# Fitting a helical minibinder to YjcF

The binder covers a patch of strands and loops on YjcF, a putative N-acetyltransferase from Bacillota. Acidic side chains there surround a leucine, a tyrosine and a stretch of backbone available for hydrogen bonding.

Target sequence: MLEENNFITVKHYNSLCEEAKYIRTEVFMKEQGFKNEFDGWDNKVSHVVLFMDGKAAGTGRLLPGEKKSIFVIGRVAVLKKYRKLHLGSAIINELEKLAKTSGGLSIELSAQCTAQGFYENLGYVASGEPYLDEFCEHIHMEKQL

Starting binder, 63 residues: REEDRLVAGLTVDELAEALRRHGFAAVPREWVEEQYPLMAARGYTLRRAMRSARYYLRRFYPQ

Computed backbone of the complex, before any changes:
Amino acid sequence: MLEENNFITVKHYNSLCEEAKYIRTEVFMKEQGFKNEFDGWDNKVSHVVLFMDGKAAGTGRLLPGEKKSIFVIGRVAVLKKYRKLHLGSAIINELEKLAKTSGGLSIELSAQCTAQGFYENLGYVASGEPYLDEFCEHIHMEKQL
Amino acid sequence: REEDRLVAGLTVDELAEALRRHGFAAVPREWVEEQYPLMAARGYTLRRAMRSARYYLRRFYPQ
Repeated sequence: MLEENNFITVKHYNSLCEEAKYIRTEVFMKEQGFKNEFDGWDNKVSHVVLFMDGKAAGTGRLLPGEKKSIFVIGRVAVLKKYRKLHLGSAIINELEKLAKTSGGLSIELSAQCTAQGFYENLGYVASGEPYLDEFCEHIHMEKQL
Repeated sequence: REEDRLVAGLTVDELAEALRRHGFAAVPREWVEEQYPLMAARGYTLRRAMRSARYYLRRFYPQ
């Protein structure tokens, strides 16, 4: 919990909301250079958006996995202005709670290799060799809930 | 054994054909052409190319 004057709230959406679209455009497209950010899952799955003092600050989404007991976290992004405030971990925690209440026993994700340490600190374990998404290497990671 | 072959040891045509044989025919030729120099320069095997193709295709075929 933050002790400062900041208020963090979270909203859940069952399809791609404007806030998530904005955050992902700013982070993945404008900052990181991905060209093909949005996909066919976006309007079929849950999204979370964290707000800092009423302003959209970070997002992530939760996809179904191959089995009912497996969920996939993806598209985790925090606007540059709001980084270093633990919002990334807050997004992951919220999506893990949603997966648990939906019958999930484990989470999978495809992490940018530069973010591997962040997910390891949250209990995720990498496996296999890296692979490409456009220019960016990713690694498969899993966590039991 | 084929999955362990280096992408750099294949032509773009051979990579596209290998991906097609392994079930990734849905990736566009343009994707293969764009990814080939990156994969070849980074020492990718066909196995890693296939993982990349699988990740790409998930964007267009929700389960």

The binder's second and third helices, with the loop between them, gather around target Tyr131 and Leu132, while its C-terminal end reaches target Trp41. All structures and binding outcomes here are predicted by computation rather than measured at the bench. Each design is made from the best one so far, the incumbent, and compared with it.

## 1. S52D

With S52D, the design comes out far behind the starting binder in the prediction. Binder Ser52, on helix 3, rests against target Leu132 and hydrogen-bonds to its backbone. The aspartate variant cannot be placed reliably, perhaps because this close approach leaves no room for a larger, charged group.

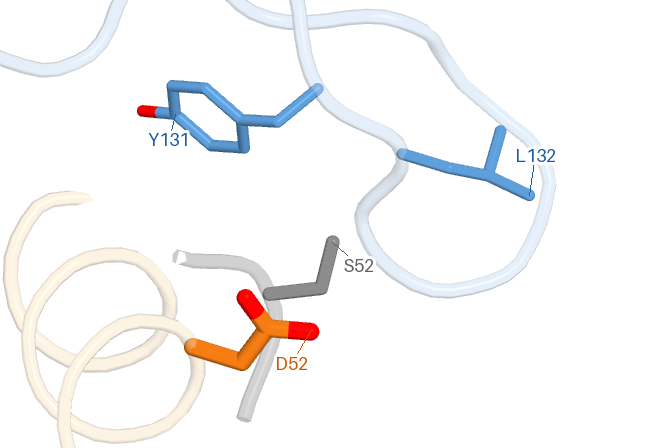
S52D beside target Tyr131 and Leu132, with the old side chain gray, the new one orange and target residues blue. The close-ups each come from a single predicted structure, whose polar contacts are dashed; the text follows the consensus of the predictions, so the two can differ.

## 2. R59M

R59M leaves the prediction about level, and the incumbent stays. From helix 3, binder Arg59 forms a salt bridge with target Asp133 and a hydrogen bond to the Asn36 backbone, but lies near the target's positive Arg75. Methionine only grazes target Asp39, Gly40 and Arg75. Relief from repulsion may offset the lost attractions.

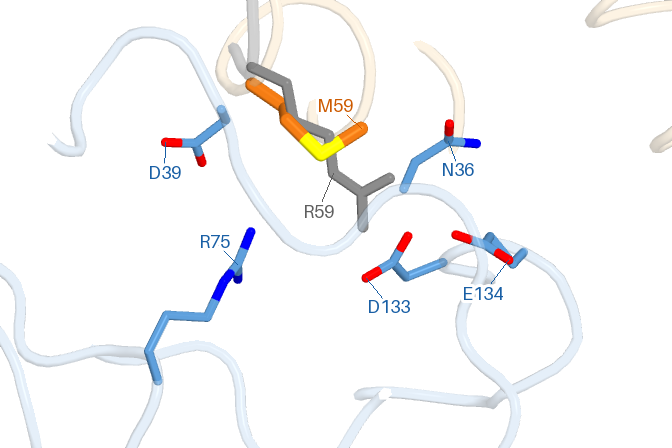
R59M among target Asn36, Asp39, Arg75 and Asp133.

## 3. Y44G

The Y44G design is far less likely to bind, by the model. Tyr44, in the binder's connecting loop, lies against target Tyr131 and Leu132 and hydrogen-bonds to Glu137. Glycine yields no dependable arrangement of the complex, plausibly because it removes the packing surface and loosens the loop.

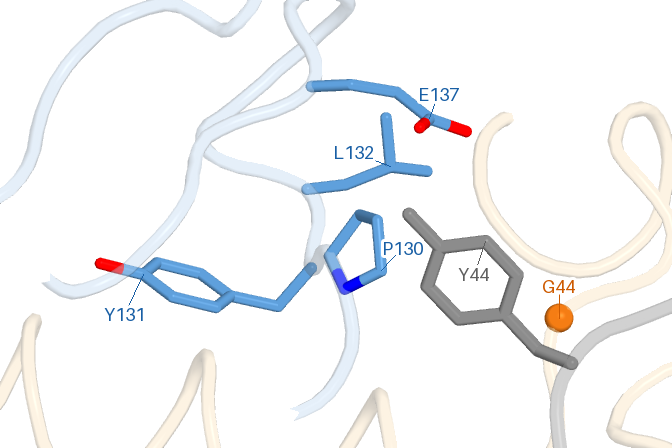
Y44G with target Tyr131, Leu132 and Glu137.

## 4. Q35Y

Q35Y comes out ahead in the prediction and becomes the incumbent. On binder helix 2, glutamine hardly reaches target Leu132 and Glu134, whereas tyrosine settles against Glu134. A broad, rigid ring probably covers this surface better. Nearby, binder Arg42 trades a hydrogen bond to the backbone of target Phe135 for a salt bridge with Glu137, which may contribute.

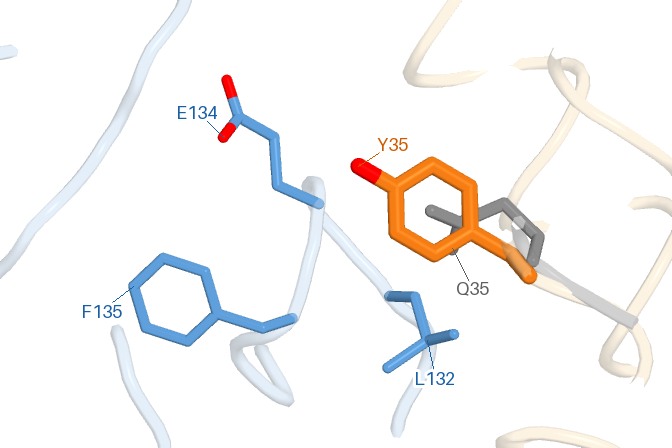
Q35Y beside target Leu132, Glu134 and Phe135.

## 5. R48V

R48V puts the design behind in the prediction. Binder Arg48, on helix 3, pairs with target Glu129 and Glu137 and hydrogen-bonds to the backbone of Pro130. Valine touches target Glu129 and Tyr131, but its short, nonpolar side chain has no hydrogen bond to donate. Packing alone seems insufficient here.

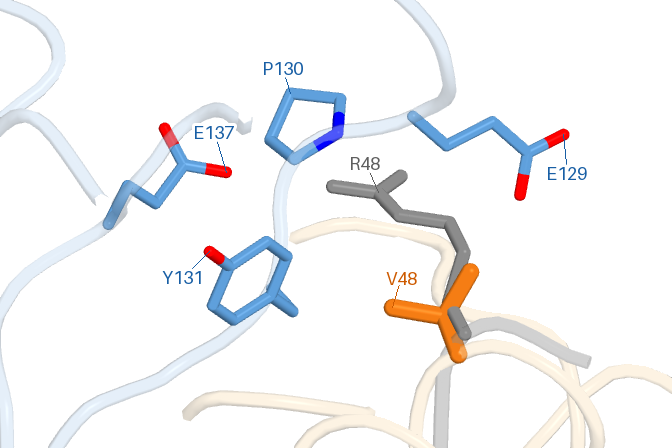
R48V with target Glu129, Pro130, Tyr131 and Glu137.

## 6. Q63R

By the model, Q63R is about as likely to bind as the incumbent, and it is not kept. The binder's terminal Gln63 has no lasting contact with the target, and arginine merely brushes target Trp41. The chain end probably engages too little for the mutation to matter.

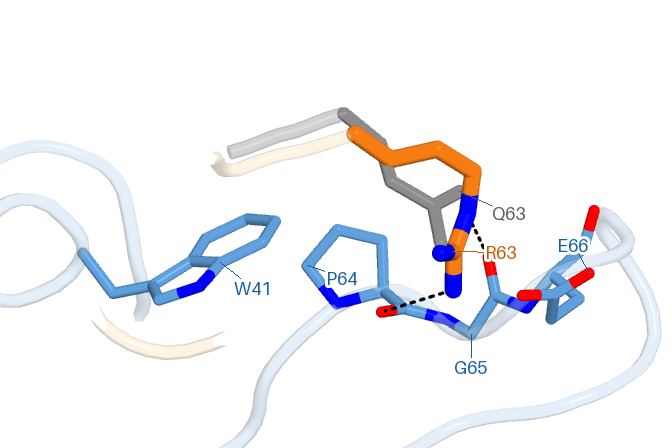
Q63R near target Trp41, Pro64 and Glu66.

## 7. Y35N

The design carrying Y35N comes out behind in the prediction. Binder Tyr35 leans on target Glu134, while asparagine only skims Glu134 and Leu132, much as the original glutamine does. A small amide apparently cannot replace the ring, even though binder Pro62 picks up a contact with target Lys44.

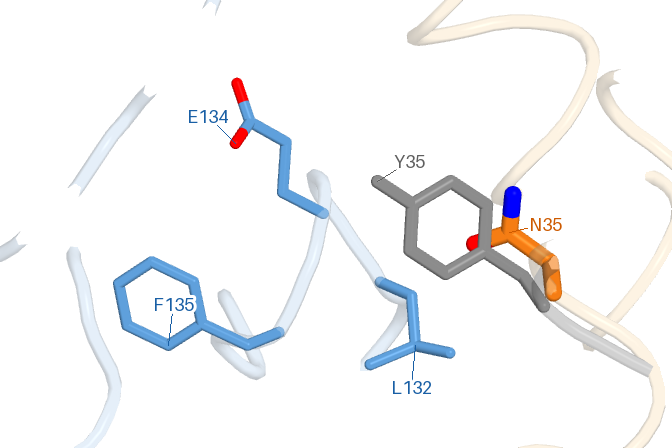
Y35N beside target Leu132, Glu134 and Phe135.

## 8. R59Y

R59Y makes binding less likely, by the model. Binder Arg59 gives up its salt bridge to target Asp133 and its packing against Asp39, and tyrosine makes only glancing contact with target Asp39, Trp41, Leu63 and Val72. Since methionine loses that bridge without apparent cost, an awkward fit of the ring is the likelier explanation.

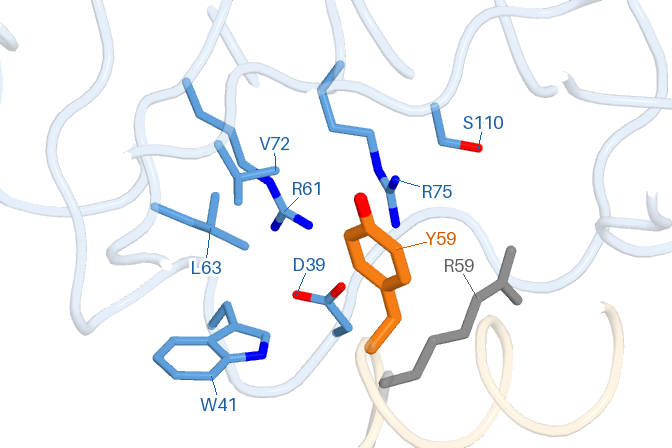
R59Y among target Asp39, Trp41, Leu63, Val72 and Arg75.

## 9. Y55M

With Y55M, the design is more likely to bind, by the model, and the mutation joins Q35Y in the incumbent. Binder Tyr55, on helix 3, contacts target Ser110, Tyr131 and Asp133. Methionine retains Tyr131 and Asp133 and adds no partner, so the contacts do not explain the gain. Its flexible chain may simply fit more easily.

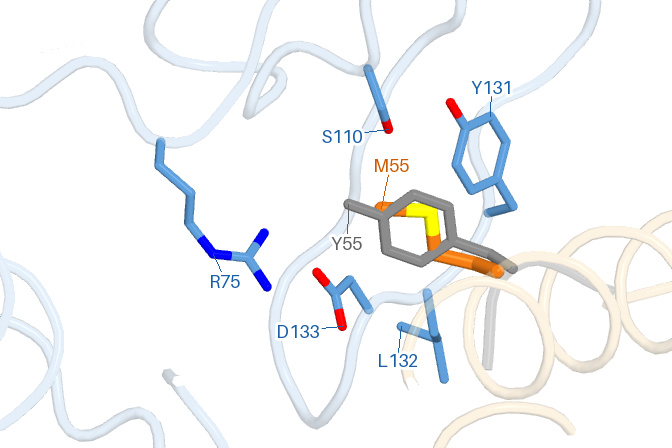
Y55M with target Ser110, Tyr131 and Asp133.

## 10. L38R

In the prediction, L38R falls far behind. Binder Leu38, on helix 2, sits against target Leu132 and Phe135, and arginine meets the same partners. The cost may therefore lie in drawing a charged group out of water and placing it beside hydrophobic side chains that cannot compensate it.

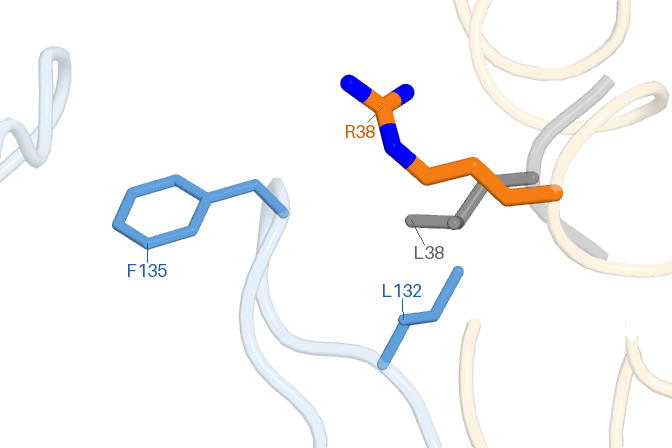
L38R against target Leu132 and Phe135.

## 11. R51Y

R51Y leaves the design much less likely to bind, by the model. On helix 3, binder Arg51 both lies along target Tyr131 and hydrogen-bonds to it. Tyrosine preserves only the packing, and binder Met55 loses touch with target Asp133. The ring appears to sacrifice a polar contact while disturbing the next helical turn.

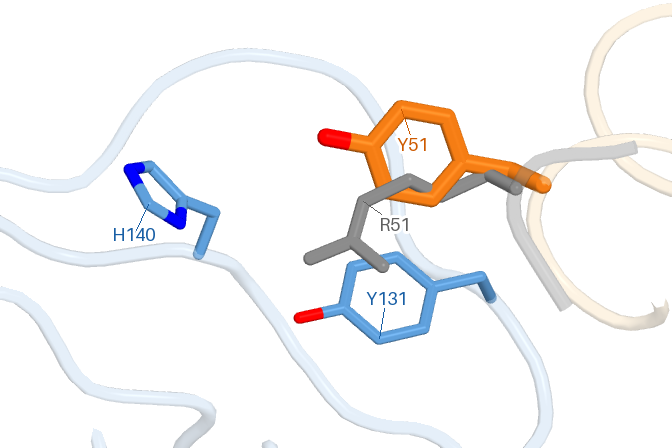
R51Y near target Tyr131 and His140.

## 12. S52A

S52A comes out far behind in the prediction. Alanine still touches target Leu132 but lacks the hydroxyl that bonds to its backbone. Binder Tyr44 gains a bond to that backbone, yet binder Leu38, Arg48 and Arg51 all lose interactions. Together with the aspartate result, this suggests that the site needs a small, neutral hydrogen-bonding group.

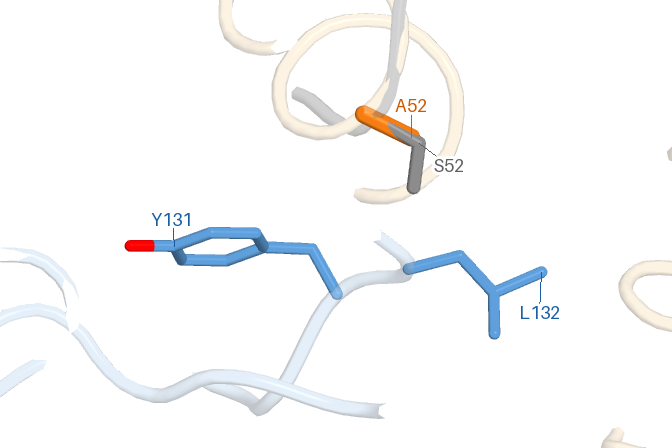
S52A beside target Tyr131 and Leu132.

## 13. Y44R

By the model, binding is far less likely with Y44R. Binder Tyr44 spans target Tyr131, Leu132 and Glu137, whereas the arginine variant finds no convincing placement. Arginine could in principle pair with the glutamate, but that seems a poor substitute for an aromatic ring against the neighbouring hydrophobic surface.

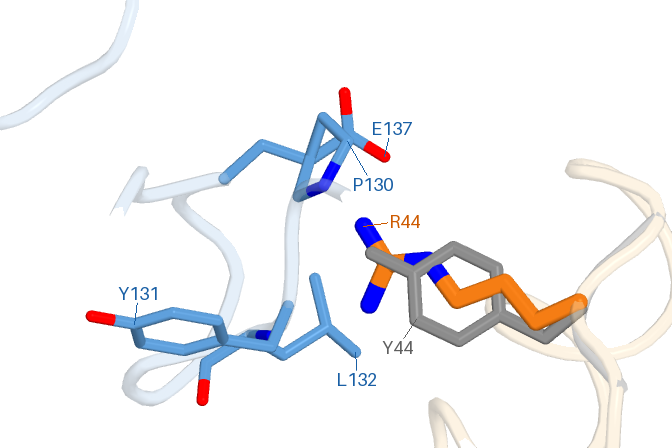
Y44R laid onto the earlier design's pose, with target Tyr131, Leu132 and Glu137.

## 14. Y35Q

Y35Q restores the starting residue and lands far behind in the prediction. In this incumbent, binder Tyr35 covers target Leu132 as well as Glu134, and glutamine scarcely meets either. Binder Leu38 also parts from target Phe135, and binder Arg48 loses its packing against target Pro130. The ring may thus help seat the wider interface.

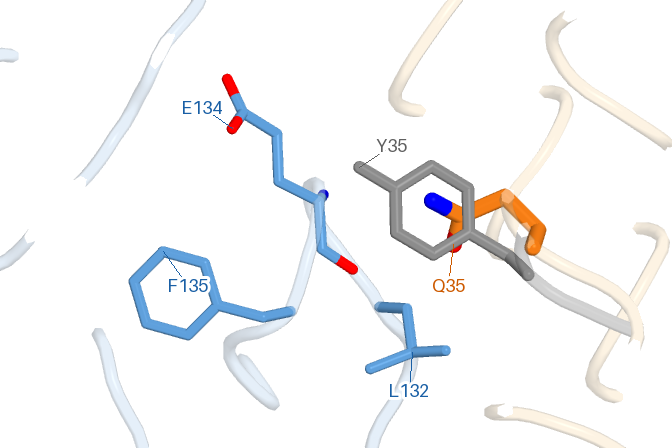
Y35Q with target Leu132, Glu134 and Phe135.

## 15. R48Q

The R48Q design comes out ahead in the prediction, making Q35Y+Y55M+R48Q the incumbent. Binder Gln48 gives up arginine's salt bridges to target Glu129 and Glu137, but still rests on Glu129 and hydrogen-bonds to the Pro130 backbone. Valine lacks that bond, which suggests it matters more than the charge. A new salt bridge between binder Glu34 and target Lys35 may account for some of the gain.

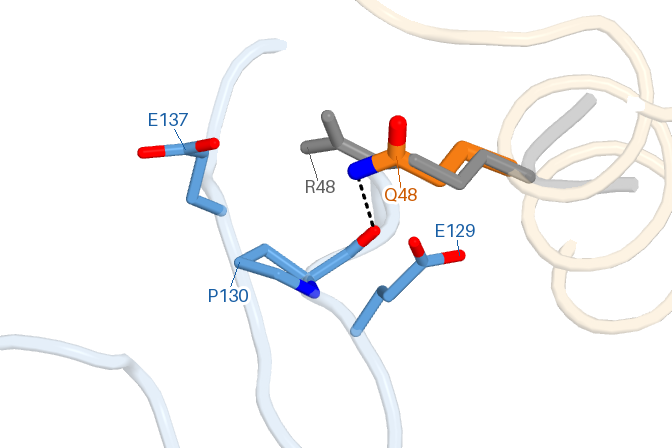
R48Q among target Glu129, Pro130 and Glu137.

## 16. R59L

R59L comes out roughly even in the prediction and is not carried forward. Leucine just brushes target Asp39, losing binder Arg59's links to target Asn36 and Asp133 along with its unfavorable approach to Arg75. As with methionine, the losses and the relief may cancel.

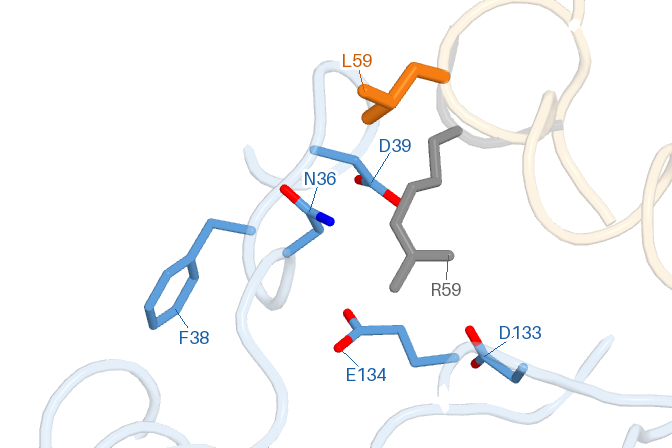
R59L near target Asn36, Asp39 and Asp133.

## 17. R42K

With R42K, binding is about equally likely by the model, so the incumbent stands. At position 42 on binder helix 2, lysine reproduces arginine's packing and salt bridge with target Glu137. Either long, positive side chain appears to serve.

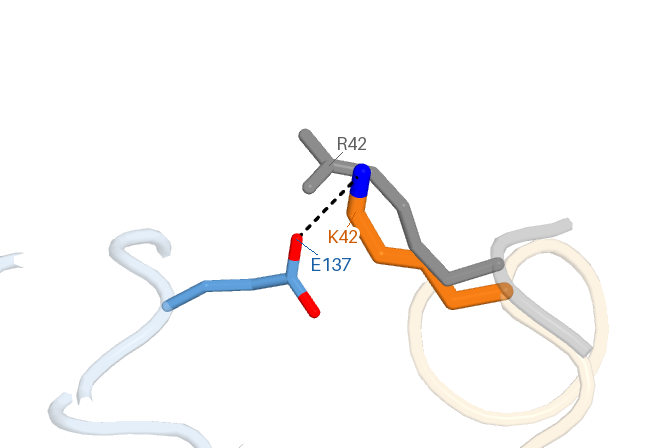
R42K beside target Glu137.

## 18. Y44I

Y44I drops the design far behind in the prediction. Binder Tyr44 fits against target Tyr131, Leu132 and Glu137, but with isoleucine the binder's position becomes uncertain. Hydrophobicity alone seems inadequate, as this branched side chain has neither tyrosine's flat face nor its hydroxyl for bonding to the glutamate.

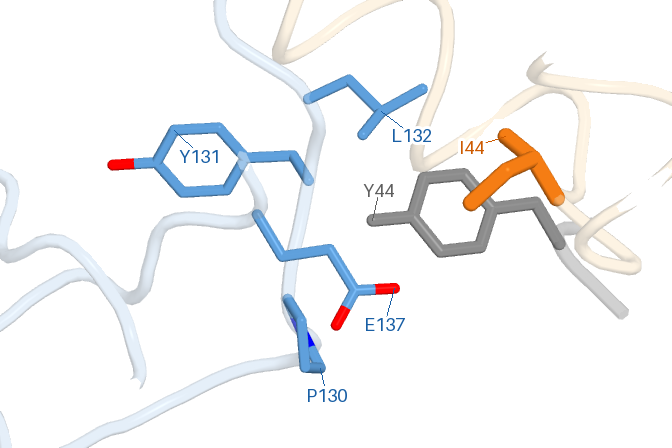
Y44I with target Tyr131, Leu132 and Glu137.

## 19. Y44W

The Y44W design is less likely to bind, by the model. Binder Trp44 keeps tyrosine's packing partners and adds target Pro130, but loses the hydrogen bond to target Glu137. A new salt bridge from binder Arg47 to target Glu129 does not make up the difference. The setback is milder than with glycine, arginine or isoleucine, suggesting that an aromatic ring does part of tyrosine's job.

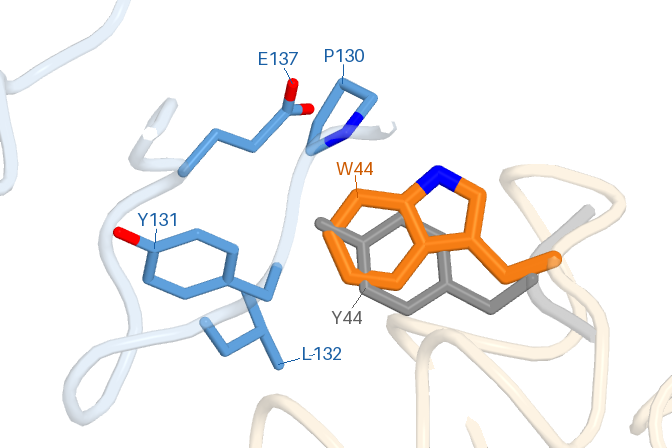
Y44W among target Pro130, Tyr131, Leu132 and Glu137.

## The resulting binder

The best design is Q35Y+R48Q+Y55M, which is far more likely to bind than the starting binder, by the model, and has a confidently predicted interface.

Final sequence: REEDRLVAGLTVDELAEALRRHGFAAVPREWVEEYYPLMAARGYTLRQAMRSARMYLRRFYPQ

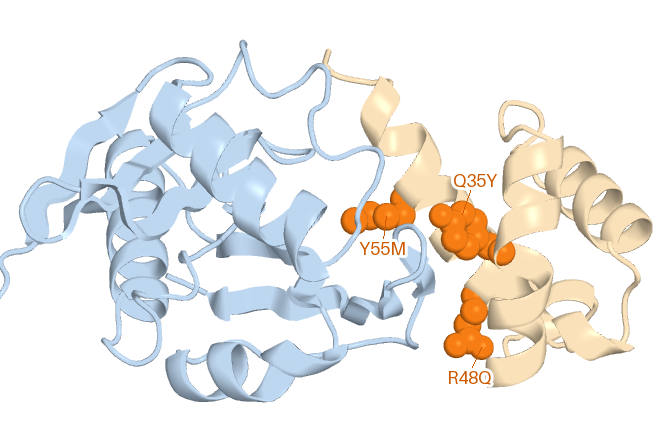
The whole final complex, with the target pale blue, the binder pale orange and the side chains that differ from the start as orange spheres.

## What YjcF wants from a binder

The predictions favor a binder that encloses target Tyr131 and Leu132 and hydrogen-bonds to the nearby backbone. At the center, binder position 44 calls for tyrosine, apparently for both ring and hydroxyl, and position 52 for a small, polar serine. Around them, the model prefers binder Tyr35 and Leu38 over target Leu132 and Phe135, and binder Arg51 and Met55 against target Tyr131.

Although the surface is acidic, positive charge is favored only selectively. Binder position 42 accepts arginine or lysine opposite target Glu137, while position 48 does best with a neutral glutamine that bonds to the backbone of target Pro130. Binder position 59 tolerates arginine, methionine or leucine, and position 63 shows no preference between glutamine and arginine.

On the binder, the predictions argue against arginine at 38, aspartate or alanine at 52, amides at 35, valine at 48, tyrosine at 51 or 59, and every replacement tried for Tyr44. They favor close packing and well-placed hydrogen bonds over the accumulation of salt bridges.